A binder for this site on YjgF, a translation initiation inhibitor from Acetobacter, faces mixed chemistry. Greasy side chains lie beside a charged arginine and the exposed backbone of a strand, and covering the first risks stripping water from the others.

The target's sequence is: MVNAVQHSSSPSSGVMARIERIPGGIRIVGLRSADAATQAIAEQCQSALEQGAALLDVRGYSMADVTRVVATIADAAEFPTCFPTLRHIFSHHSPSLTLMWVKSLSPESVKIELELYVEADLA

The starting binder is a nanobody: DVQLVESGGGLVQAGGSLRLSCAASGFTFSDYDMYWGRQAPGKGREWVSGIFATTGMKYYADSVKGRFTISRDNAKNTLYLQMNNLKPEDTALYYCAREKGEYDPNFYWGQGTQVTVSS

The structures and binding effects here are computed, so experiments might show something different. Residues are numbered sequentially along each chain, without an antibody scheme.

At the start, the binder's CDR1 and CDR2 loops gather around target Phe83 and Arg87, while CDR3 lies along the helical surface near target Pro80 and Pro84. The framework pairs with the strand at target Leu97 and Leu99. Each variant is made from the best design so far, the baseline, and compared with it.

Does changing tyrosine 103 to aspartate damage binding? This CDR3 ring rests on target Pro84. Predicted binding does suffer, and the variant has no reliable pose. A small, charged side chain is probably a poor partner for proline's hydrocarbon ring.

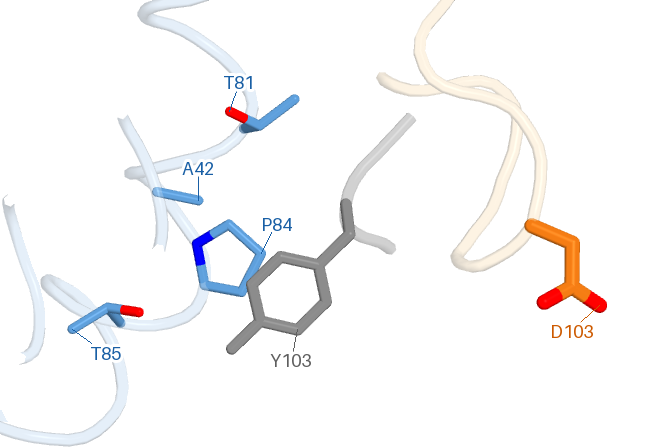
Tyrosine 103 (gray) to aspartate (orange), laid onto the baseline pose, with target Ala42, Thr81, Pro84 and Thr85 in blue. In every panel, a dashed line is a polar contact in that particular model; a bond that most other predictions lack is treated as absent in the text.

How does changing aspartate 104 to serine affect the bound state? This CDR3 aspartate only grazes target Thr81. The modelled complex is destabilised and its arrangement becomes uncertain, which so slight a contact does not explain.

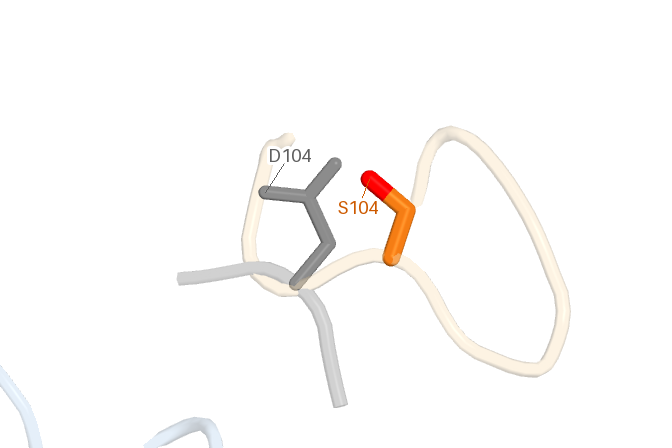
Aspartate 104 to serine, with no target residue close enough to draw.

Is a variant with aspartate 33 to glutamate and tyrosine 103 to arginine better, worse or the same? Asp33 in CDR1 forms a salt bridge with target Arg87, and binder Tyr103 leans on target Pro84. The prediction is worse, with no settled pose, and the effects of the edits cannot be separated.

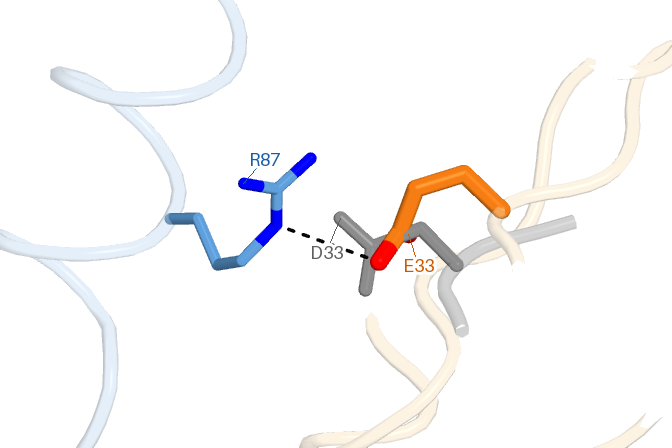
Aspartate 33 to glutamate, beside target Arg87.

Is lysine 58 to leucine worse than the baseline? The CDR2 lysine just brushes target Pro95 and Leu97. Yes, it is predicted to be worse. The binder cannot be placed with confidence, and those marginal contacts offer no clear reason.

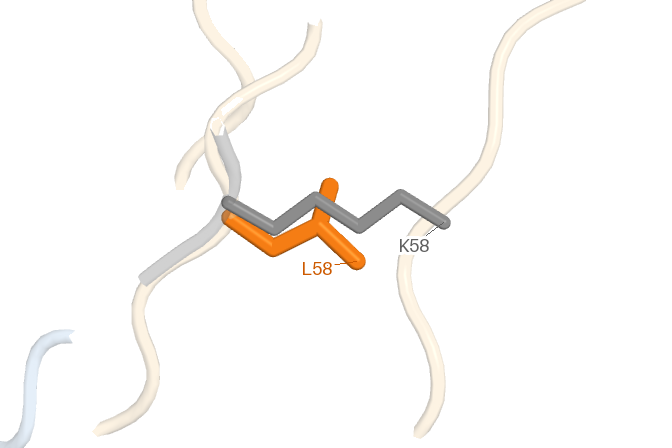
Lysine 58 to leucine, with no target residue within drawing range.

Do threonine 55 to tyrosine and tyrosine 103 to valine together harm binding? Thr55 in CDR2 touches target Ser91 and makes a backbone hydrogen bond to Ser94, while binder Tyr103 covers target Pro84. They do: computed binding suffers and no dependable pose emerges. Either edit could be responsible.

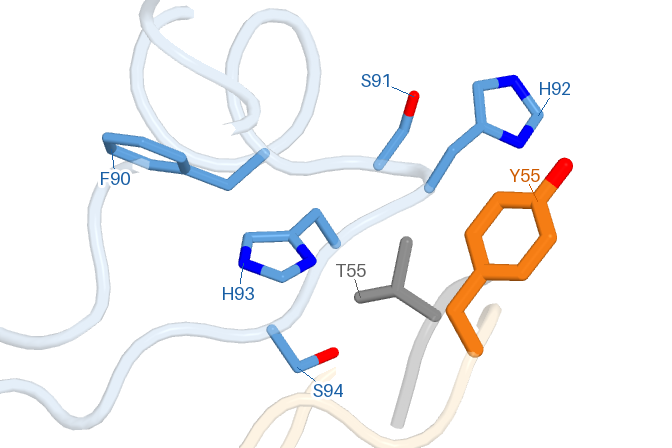
Threonine 55 to tyrosine, near target Phe90, Ser91 and Ser94.

What does threonine 55 to glutamate do to the complex, given the threonine's place against target Ser91 and Ser94? The predicted bound state is destabilised, its geometry unresolved. A longer, charged side chain may fit poorly against this target loop.

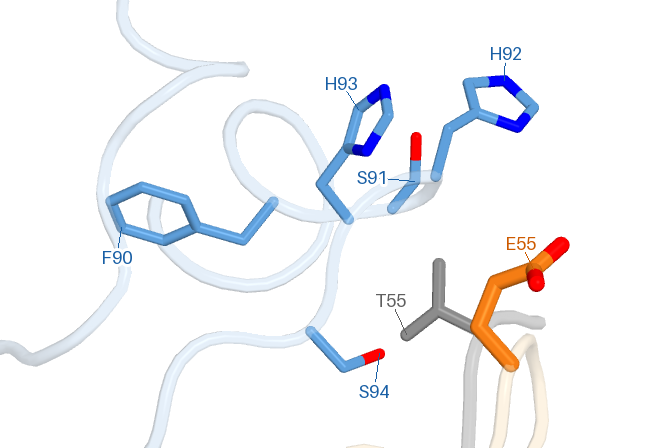
Threonine 55 to glutamate, with target Phe90 through Ser94.

Is threonine 55 to tyrosine alone, at the same contact with the target's serines, better, worse or the same? It is modelled as worse, again without a clear pose. This edit is therefore costly by itself, perhaps because the ring needs more room than the loop allows.

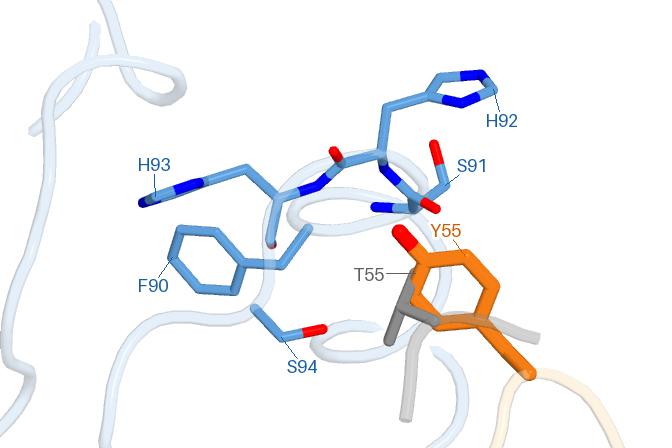
Threonine 55 to tyrosine, alongside target Phe90 through Ser94.

Does phenylalanine 107 to glycine make a worse binder? The CDR3 ring sits against target Pro80. Yes, expected binding is worse, and the docking is uncertain. Glycine leaves no side chain to cover the proline and may also loosen the loop.

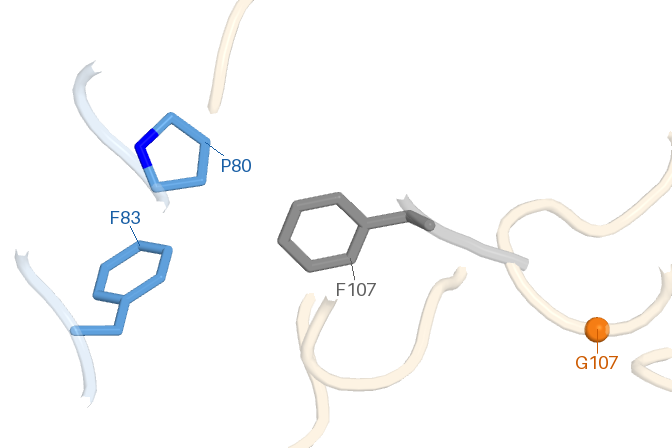
Phenylalanine 107 to glycine, laid onto the baseline pose near target Pro80 and Phe83.

Is binding damaged by tyrosine 35 to isoleucine with methionine 57 to tyrosine? Tyr35 in CDR1 meets target Phe83, and Met57 in CDR2 nestles among target Phe90, Ser94, Pro95 and Leu97. It is, in the prediction, and no trustworthy pose remains. Reshaping either hydrophobic contact could account for the loss.

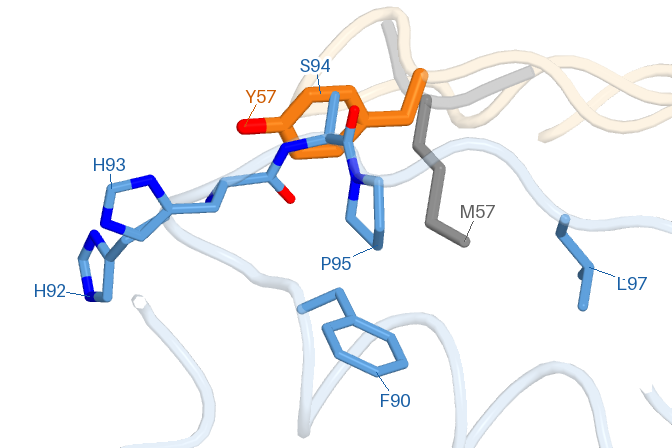
Methionine 57 to tyrosine, laid onto the baseline pose near target Phe90, Ser94, Pro95 and Leu97.

How does the bound state respond to threonine 55 to lysine, at the contact with target Ser91 and Ser94? The computed complex is destabilised and poorly defined. Since acidic, basic and aromatic replacements all lose, threonine's compact shape probably matters more than charge.

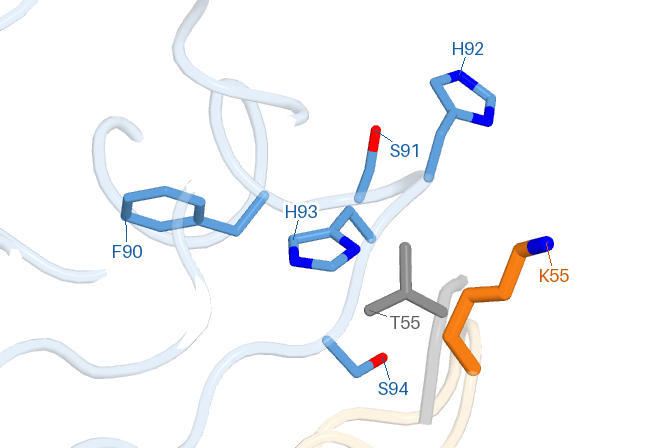
Threonine 55 to lysine, facing target Phe90 through Ser94.

Is phenylalanine 52 to valine with tyrosine 59 to phenylalanine better, worse or the same? Both CDR2 rings touch target Phe83, the first also reaching target Leu86 and Arg87, the second Leu97 and Leu99. Predicted binding is worse, with no firm placement. Valine may leave a gap, but this pair cannot show which edit is at fault.

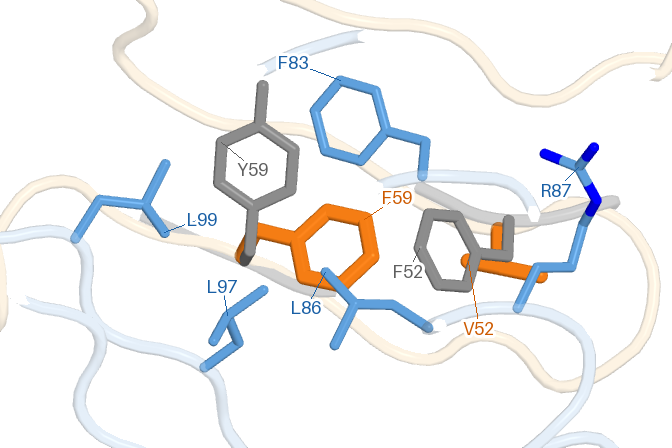
Phenylalanine 52 to valine and tyrosine 59 to phenylalanine, with target Phe83, Leu86, Arg87, Leu97 and Leu99.

Is phenylalanine 52 to tyrosine worse than the baseline, whose ring lies against target Phe83, Leu86 and Arg87? Yes, the prediction is worse and the pose doubtful. Only a hydroxyl is added, suggesting that this spot has little tolerance for extra bulk or polarity.

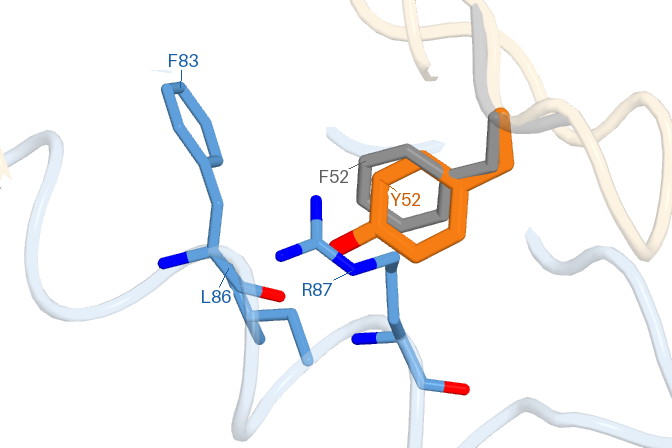
Phenylalanine 52 to tyrosine, laid onto the baseline pose by target Phe83, Leu86 and Arg87.

Does aspartate 33 to glutamine hurt binding? The aspartate lies against target Arg87 and pairs with its charge. It does: modelled binding suffers, and the binder finds no clear position. Neutral glutamine cannot form the salt bridge, a likely cause.

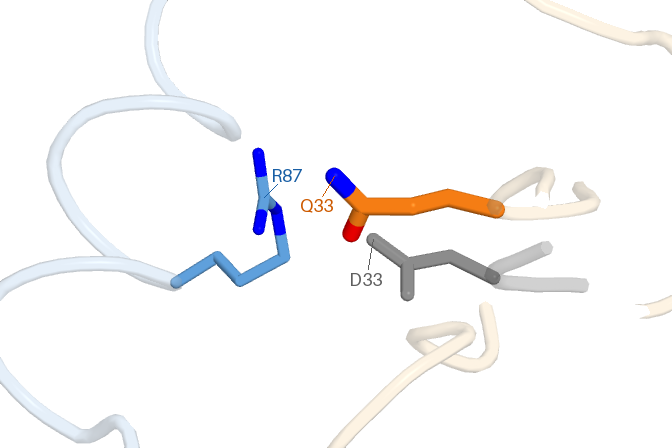
Aspartate 33 to glutamine, next to target Arg87.

What is the impact of lysine 58 to leucine with glutamate 99 to proline? The lysine skims target Pro95 and Leu97, and Glu99 in CDR3 forms a salt bridge with target Arg87. The predicted bound state is stabilised, and both edits enter the baseline.

Binder Leu58 only grazes target Leu97, binder Pro99 makes no lasting contact, and binder Asp33 loses its close packing against target Arg87, so the contacts do not explain the gain. The leucine edit lost on its own, which points to the proline or the combination. Proline may stiffen CDR3 in a useful shape.

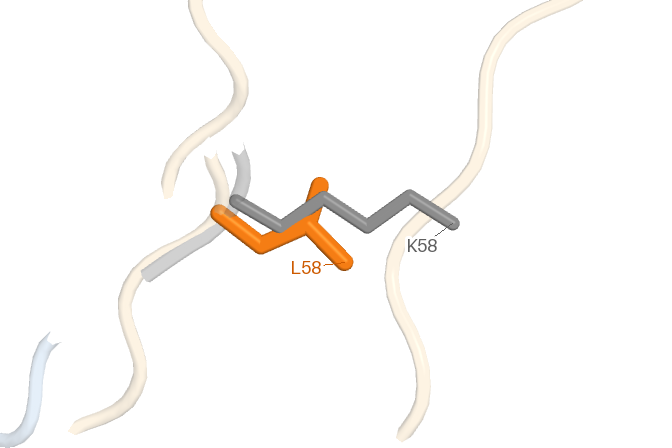
Lysine 58 to leucine, with no target residue near enough to show.

Is tyrosine 35 to methionine better, worse or the same as this new baseline? The tyrosine presses against target Phe83. It is predicted to be better, and the edit is kept. Methionine holds that contact, and binder Asp33 now touches Phe83 too. A slimmer, flexible side chain may let CDR1 settle closer.

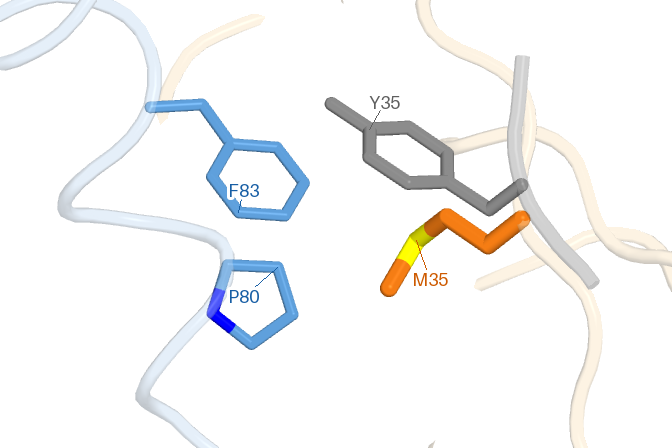
Tyrosine 35 to methionine, with target Pro80 and Phe83.

Is methionine 35 to tryptophan, at that same contact with target Phe83, worse than the baseline? Yes, computed binding is far worse, with no credible pose. The large, rigid ring system probably crowds the site, consistent with methionine also beating tyrosine.

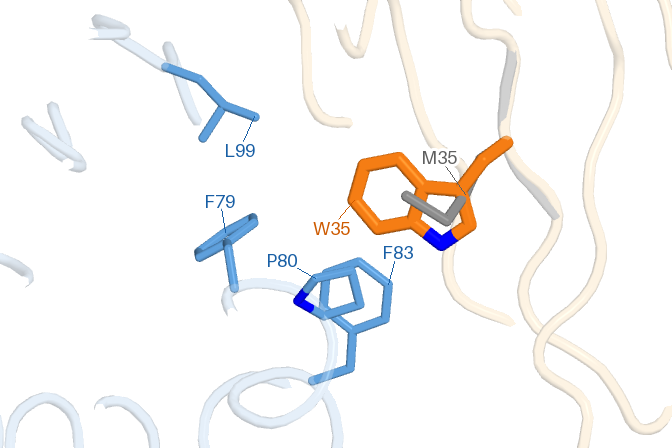
Methionine 35 to tryptophan, laid onto the baseline pose among target Phe79, Pro80, Phe83 and Leu99.

Does methionine 57 to asparagine damage binding? The methionine spans target Phe90, Ser94, Pro95 and Leu97. It does, and the predicted loss is large. Asparagine touches and hydrogen bonds to Ser94 but gives up the hydrophobic neighbours, apparently a poor trade.

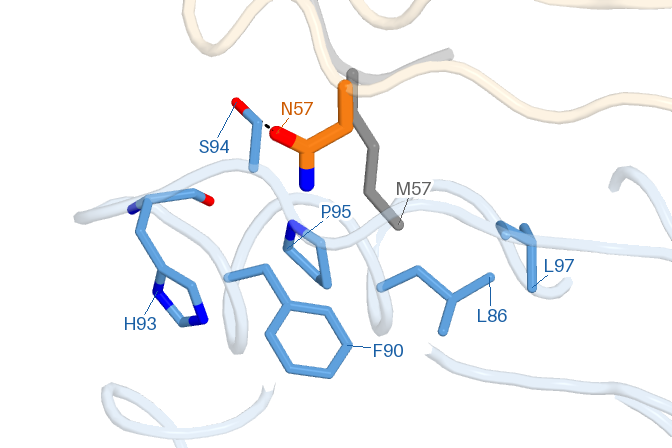
Methionine 57 to asparagine, near target Phe90, Ser94, Pro95 and Leu97.

How does tyrosine 59 to phenylalanine alone affect the bound state? The tyrosine lies against target Phe83, Leu97 and Leu99. The modelled complex is greatly stabilised, and the edit is kept. Phenylalanine has the same partners, so the gain probably comes from removing a hydroxyl from greasy surroundings. This casts suspicion on the valine at binder position 52 in the earlier pairing, although the baseline has changed since.

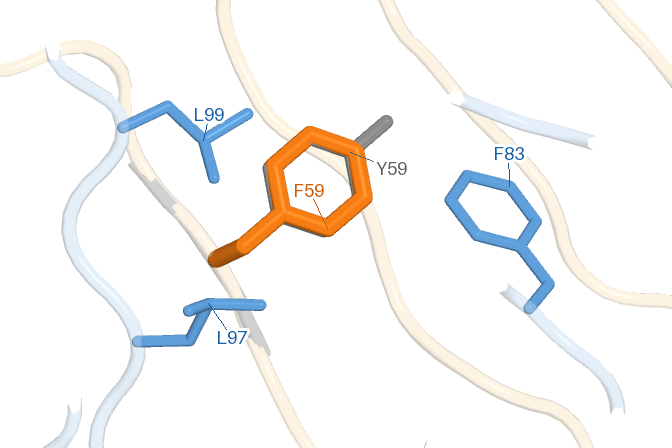
Tyrosine 59 to phenylalanine, with target Phe83, Leu97 and Leu99.

The best design overall carries tyrosine 35 to methionine, lysine 58 to leucine, tyrosine 59 to phenylalanine and glutamate 99 to proline. It is predicted to bind far better than the start, with a confidently modelled interface.

Its sequence is: DVQLVESGGGLVQAGGSLRLSCAASGFTFSDYDMMWGRQAPGKGREWVSGIFATTGMLFYADSVKGRFTISRDNAKNTLYLQMNNLKPEDTALYYCARPKGEYDPNFYWGQGTQVTVSS

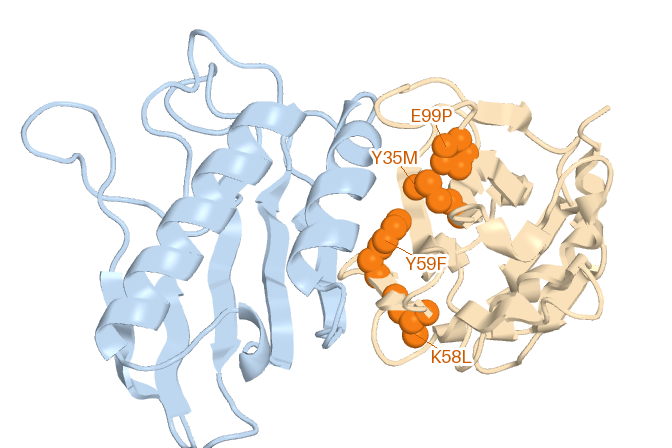
The final complex, with the target pale blue, the binder pale orange and the changed side chains as orange spheres.

The predictions favor well-fitted nonpolar side chains around target Phe83 and the nearby leucines: methionine at binder positions 35 and 57, and phenylalanine at 52 and 59. Target Arg87 forms salt bridges with binder Asp33 and Glu102, while the acid at binder position 99 can give way to proline, at least alongside Leu58.

Around this core, the favored binder keeps compact Thr55, the rings of Tyr103 and Phe107 against the target's prolines, and Asp104. Its framework contacts were never varied: Tyr60 and Asp62 pair with the target strand's backbone, Lys65 hydrogen bonds to target Thr98, and Trp47 meets target Pro80 and Trp101. On the binder, the predictions argue against large side chains at 55, tryptophan at 35, a short polar residue at 57, ring hydroxyls at 52 and 59, and removing the charge at 33.